# Mutations at a nanobody interface with FliT

The target, flagellar biosynthesis protein FliT from an unclassified Erwinia: MKLAPSLQQNYQHLLQLSQTMLRLANQGDWDTLVTEEAEYAATVKRIEAVTVVTPLTPVALQQLRPLLRHLLDNEIEIRRLVKRRQDELGQLMNNNTQQKNVLKAYGNMAGNVLMHPTASR

The starting nanobody: QVQLQESGGGLVQAGGSLRLSCAASGNILPSDITGWYRQAPGKERELVAGIGRFAVKVYADSVKGRFTISRDNAKNTVYLQMNSLKPEDTAVYYCAVLDLFRDPADTESAYWGQGTQVTVSS

In silico complex, binder last:
Amino acid sequence: MKLAPSLQQNYQHLLQLSQTMLRLANQGDWDTLVTEEAEYAATVKRIEAVTVVTPLTPVALQQLRPLLRHLLDNEIEIRRLVKRRQDELGQLMNNNTQQKNVLKAYGNMAGNVLMHPTASR
Amino acid sequence: QVQLQESGGGLVQAGGSLRLSCAASGNILPSDITGWYRQAPGKERELVAGIGRFAVKVYADSVKGRFTISRDNAKNTVYLQMNSLKPEDTAVYYCAVLDLFRDPADTESAYWGQGTQVTVSS
């Protein structure tokens, strides 16, 4: 019934990465942000692999809820900052080519943080 | 609005397998979990399995090791592979979209499909 230690460690690492990514986005360190997103995606894949062996129970999911809420809040803010950067680059470059490159770099990364925003947001 | 269409139910012998599909259209929010619930006659709906953000997969104890939830993002479809079926698995199975942070037992705000009957004979 309790959350497995390996899952707990991986989710805590994911949270640490998301907080680092939020700090980097606030500082405008976009090159380092891209690097950290790769490790974030890799950590998501490790969690997937662990849940094949040790699935979550509803009780374990309830124990994770505060961490998952924090991850989601961080993702929302990171996405907002990335979108603002994309808009700034579009204005500075005055062409669609740079905007497409920024969207490719940030919007199509693996993992949950930089998934394309829904239309209702 | 989210629209959900289930398929894959039917009659199967104990020990057999079925795969349920839930095709979703409309806006699914980042906070959403997509899952399967079931309701046997005279019983309340219960969570069977759910899949969500951040590699979240959850299973009821009664189905662990026998059922597998998966998602095909390109088709916006969630699957439930049901193996080693038992007569106790007989129920109407519902696809649902609900808030990841809500109690899975609180189904009032969930968005539901119409359900698909699964019947497991002995």

The site combines helical FliT residues, including Leu61, Arg65, Leu68 and Leu72, with a loop at Pro55 to Thr57. The nanobody engages it through its CDR2 and CDR3 loops. Numbering is sequential along each chain. All structures and binding outcomes here come from computation, not experiment. Each design mutates the parent sequence, the best so far, and is compared with it.

## CDR2 and CDR3 against the helices

In the design combining Arg53Asn, Phe54Thr and Tyr59Ile, the predicted hold on FliT is far weaker. In the parent, Arg53 forms a salt bridge with FliT's Glu75, Phe54 lies against its Leu68, Leu71 and Leu72, and Tyr59 rests on its Pro55. The variant cannot be placed reliably. Losing the charge and both rings is plausibly costly, but the effects cannot be separated.

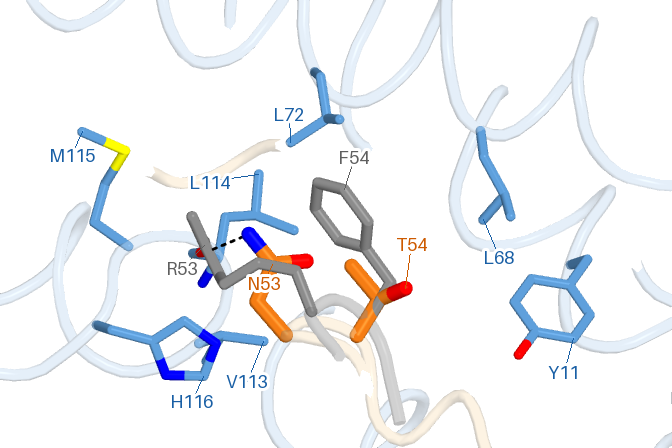
Phe54Thr and Arg53Asn with FliT's Tyr11, Leu68, Leu72 and Met115, showing old side chains in gray, new ones in orange and target residues in blue. Dashes in these pictures mark polar contacts in a single prediction; the discussion ignores those that don't recur across predictions.

With Leu100Val, FliT is expected to be held about equally tightly. This CDR3 position trades packing on FliT's Leu61 and Leu68 for a backbone hydrogen bond to its Arg65. The pose shifts and the binder's Ile33 reaches Leu61, perhaps compensating. The parent is retained.

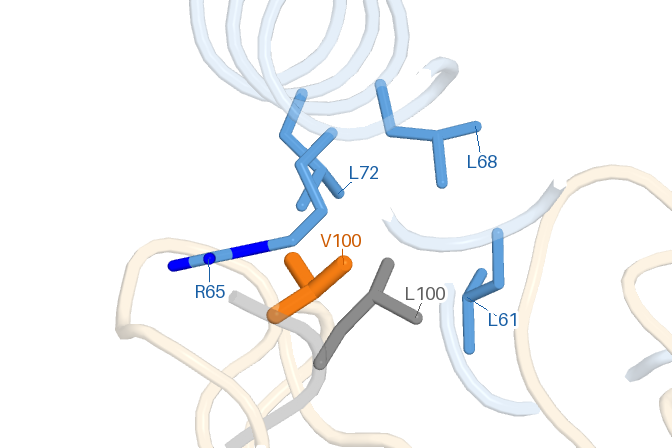
Leu100Val with FliT's Leu61, Arg65, Leu68 and Leu72.

Against the parent, Val56Ile with Thr107Ile and Ser109Tyr is predicted to bind worse. Like valine, Ile56 touches FliT's Leu61 and Leu68, while CDR3 positions 107 and 109 make no lasting contact before or after. The contacts leave the decline unexplained.

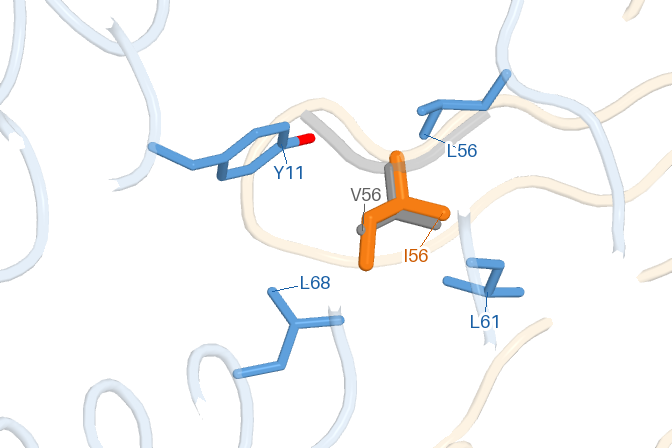
Val56Ile with FliT's Tyr11, Leu56, Leu61 and Leu68.

In the Phe54Val and Leu98Trp design, the modelled hold is far weaker. Val54 still meets FliT's Leu68 and Leu72 but loses Leu71 and the backbone hydrogen bond to Tyr11, and the pose shifts. Neither residue at CDR3 position 98 steadily touches the target. Valine may be too small to fill the ring's space.

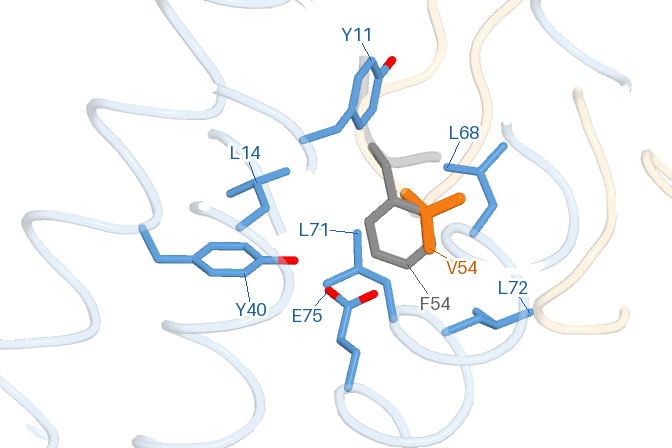
Phe54Val with FliT's Tyr11, Leu68, Leu71 and Leu72.

If Phe54Val is instead paired with Asp103Gly, FliT is expected to be held far more weakly. No dependable pose emerges. The parent's Asp103 only grazes FliT's Gln62, so suspicion falls on the missing ring, although that mutation is not isolated.

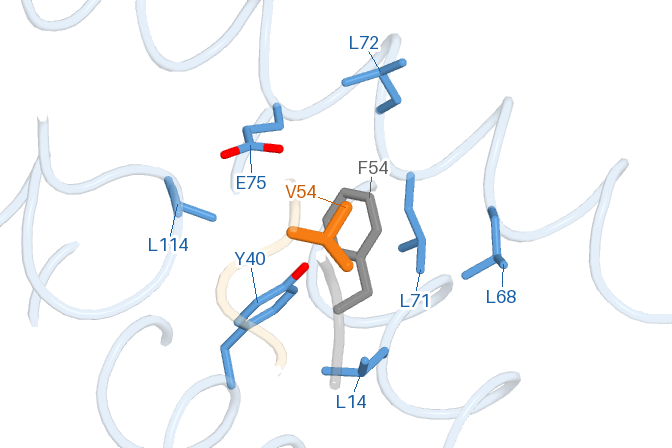
Phe54Val with FliT's Leu14, Tyr40, Leu68, Leu71 and Leu72.

Ser31Leu with Lys57Tyr is computed to bind worse than the parent. Both residues formerly just brushed the target. Leu31, in CDR1, now packs against FliT's Leu72, while Tyr57 hydrogen bonds to its Glu48 and lies against Thr51 and Val52. However, the binder's Leu100 loses FliT's Leu68 and its Phe101 loses Leu72, which may outweigh the gains.

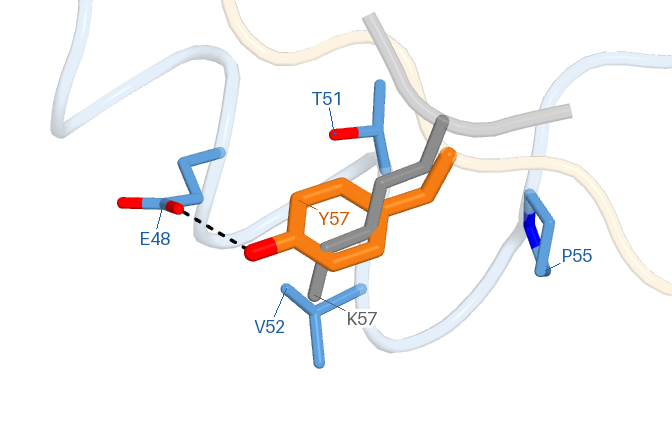
Lys57Tyr with FliT's Glu48, Thr51, Val52 and Pro55.

## The surface around FliT's Arg65 and the neighboring loop

In the Leu100Phe design, the predicted hold is stronger. Position 100 keeps FliT's Leu61 and exchanges Leu68 for Arg65. An aromatic ring can lie favorably along an arginine side chain, which may explain the gain. This becomes the parent sequence.

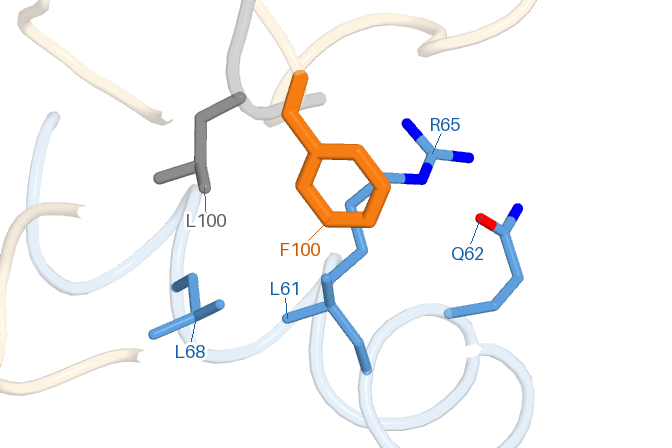
Leu100Phe with FliT's Leu61, Gln62, Arg65 and Leu68.

Should Val56Ile, Phe100Val and Arg102Ile be adopted, FliT is expected to be held far more weakly. The mutations alter packing on its Leu61 and Leu68, remove the new ring, and replace Arg102, whose backbone hydrogen bonds to FliT's Arg65. The pose is too uncertain to apportion blame.

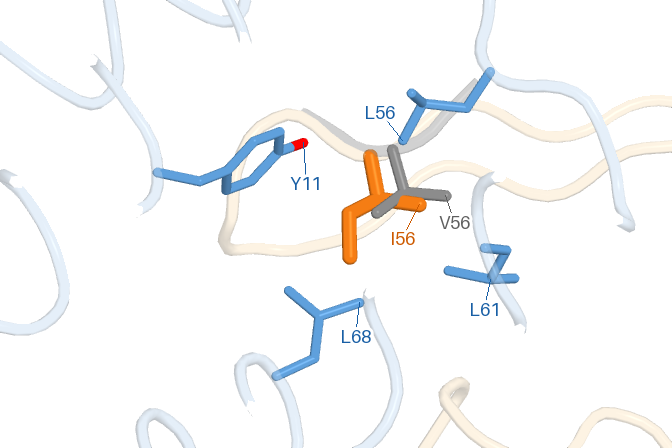
Val56Ile with FliT's Tyr11, Leu56, Leu61 and Leu68.

Compared with the parent, Val56Ile with Tyr59Glu is predicted to bind far worse. Both positions keep their partners, with Glu59 resting on FliT's Pro55 and pairing backbones with its Leu56. Elsewhere, the binder's Ala55 gains a backbone hydrogen bond to FliT's Thr51, while Arg102 loses its bond to Arg65. These changes hardly explain so large a drop.

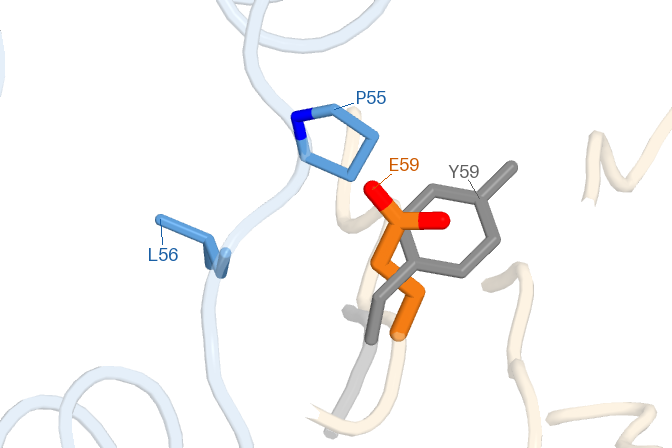
Tyr59Glu with FliT's Pro55 and Leu56.

In the Arg102Ile and Pro104Val design, the computed hold is far weaker. Ile102 preserves the backbone bond to FliT's Arg65 and removes a positive charge near its Arg69. But Val104 gives up proline's packing on Arg65 and only skims FliT's Leu61, and the pose shifts. Either mutation could disturb the shape of CDR3.

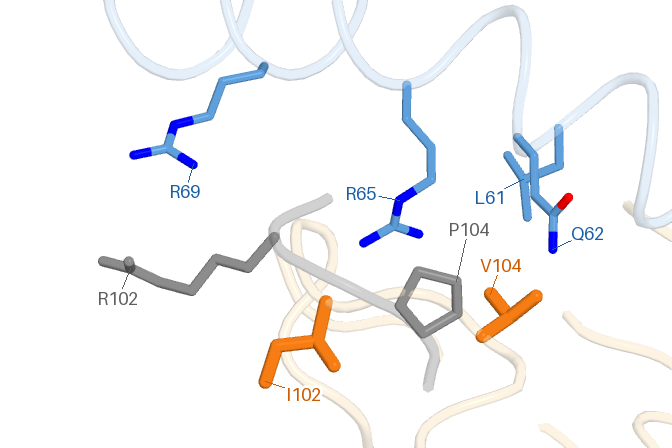
Arg102Ile and Pro104Val with FliT's Leu61, Gln62, Arg65 and Arg69.

With Leu29Ala, Tyr59Glu and Ala105Gly, FliT is expected to be held more tightly. CDR1 position 29 loses its contact with FliT's Ser120, position 105 still has no steady partner, and Glu59 keeps tyrosine's contacts. The binder's Ala55 and Lys57 both engage FliT's Thr51, suggesting better seating of CDR2, though no single mutation can be credited. All three are carried forward. Glu59 is thus tolerated here, which points toward Val56Ile in their earlier pairing.

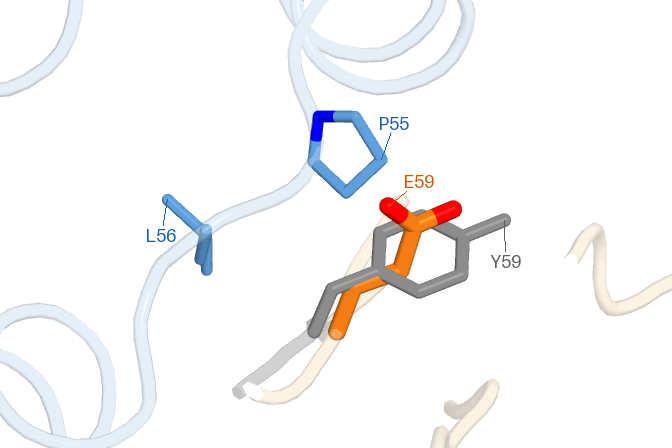
Tyr59Glu with FliT's Pro55 and Leu56.

Glu59Asp is predicted to bind about as well as this parent, which is retained. The shorter acid still touches FliT's Pro55 and pairs backbones with its Leu56, a bond that needs no particular side-chain length.

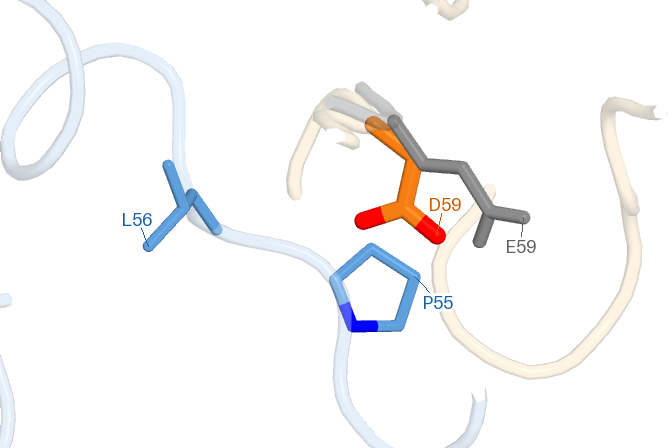
Glu59Asp with FliT's Pro55 and Leu56.

## CDR3 and the adjoining helical surface

In the Leu98Trp and Phe100Val design, the modelled hold is stronger. Val100 keeps FliT's Leu61 and replaces packing on Arg65 with a backbone hydrogen bond. The binder's Phe101 now packs on Arg65 as Pro104 leaves it, and Lys57 reaches FliT's Val52. Trp98 has no steady target contact, so any contribution is probably indirect. Both mutations appeared in poorer designs earlier, suggesting that context matters. This becomes the parent sequence.

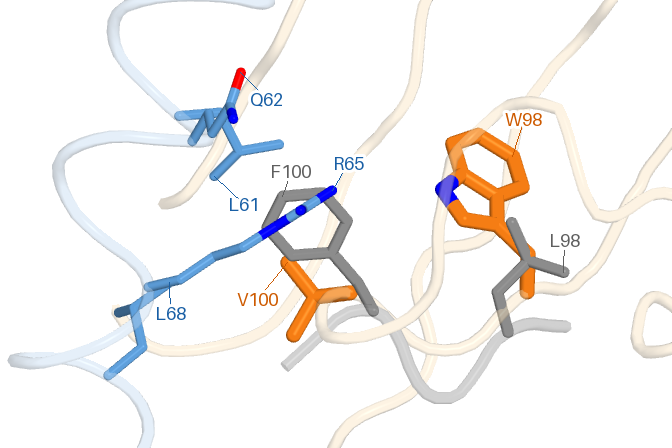
Phe100Val and Leu98Trp with FliT's Leu61, Gln62, Arg65 and Leu68.

Should Arg102Tyr be adopted, FliT is expected to be held far more weakly. No reliable pose is found. Arg102 binds FliT's Arg65 through its backbone, so contacts do not explain the need for this side chain; it may support the loop's conformation.

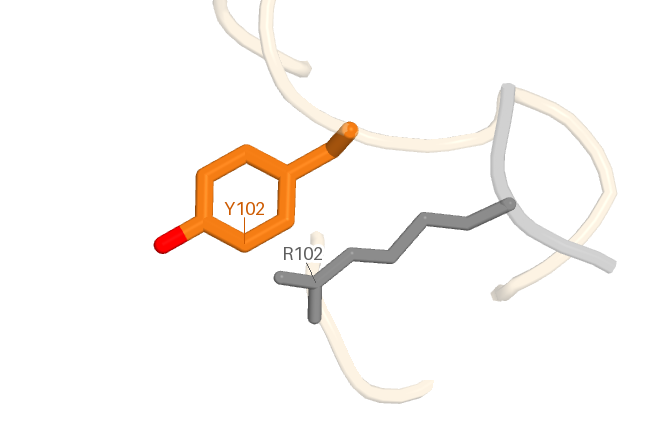
Arg102Tyr laid onto the parent's pose, with no target residue close enough to be drawn.

Against the parent, Pro30Val with Phe101Lys is computed to bind far worse. Pro30, in CDR1, only grazes FliT's Leu72, whereas Phe101 spans its Arg65, Leu68, Arg69 and Leu72. The variant's pose is uncertain, but lysine would plausibly sacrifice hydrophobic packing and be repelled by the arginines.

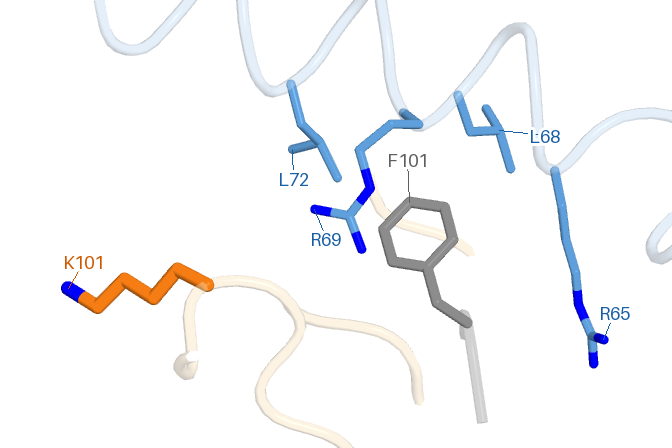
Phe101Lys laid onto the parent's pose, with FliT's Arg65, Leu68, Arg69 and Leu72.

In the Ala55Glu and Phe101Asn design, the predicted hold is far weaker. Again, no pose is dependable. Ala55 sits against FliT's Ile47 and Glu48, where glutamate would add bulk and like charge, while asparagine is a poor substitute for Phe101's ring. Either could be responsible.

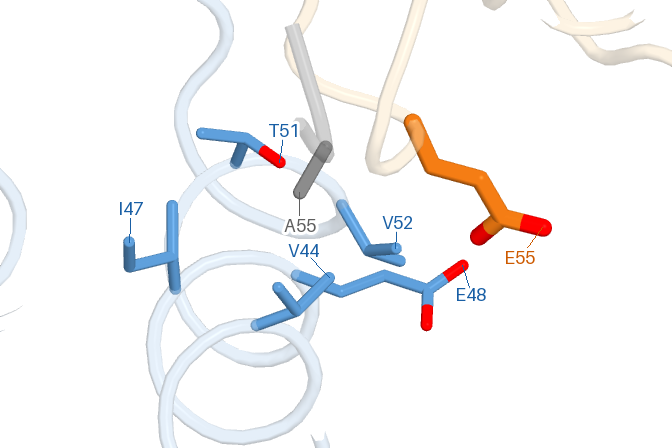
Ala55Glu laid onto the parent's pose, with FliT's Val44, Ile47, Glu48, Thr51 and Val52.

## The complete interface

The best design carries Leu29Ala, Tyr59Glu, Leu98Trp, Leu100Val and Ala105Gly. It has a confidently modelled interface and is predicted to bind far better than the starting nanobody.

Its sequence: QVQLQESGGGLVQAGGSLRLSCAASGNIAPSDITGWYRQAPGKERELVAGIGRFAVKVEADSVKGRFTISRDNAKNTVYLQMNSLKPEDTAVYYCAVWDVFRDPGDTESAYWGQGTQVTVSS

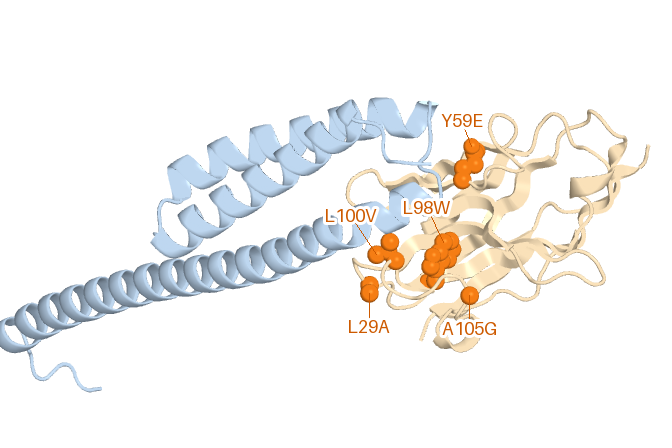
The final complex, with FliT in pale blue, the nanobody in pale orange and side chains that differ from the start as orange spheres.

The predictions favor aromatic residues at binder positions 54 and 101. Phe54 lies against FliT's Leu14, Leu68, Leu71 and Leu72, and Phe101 covers the adjoining leucines and arginines. Every design replacing either does far worse, though each includes other mutations.

Around these rings, the favored binder keeps Arg53 opposite FliT's Glu75, a small Ala55 beside its Ile47 and Glu48, and compact valines at 56 and 58. Binder positions 57 and 59 pair backbones with FliT's Leu56, and either acid serves at 59. Position 100 suits a hydrophobic residue against FliT's Leu61, with the best size depending on context, while Arg102 is worth keeping.

The predictions argue against isoleucine at 56, isoleucine or tyrosine at 102, smaller or polar replacements for either ring, and added bulk at the edges that costs packing on FliT's Leu68 and Leu72.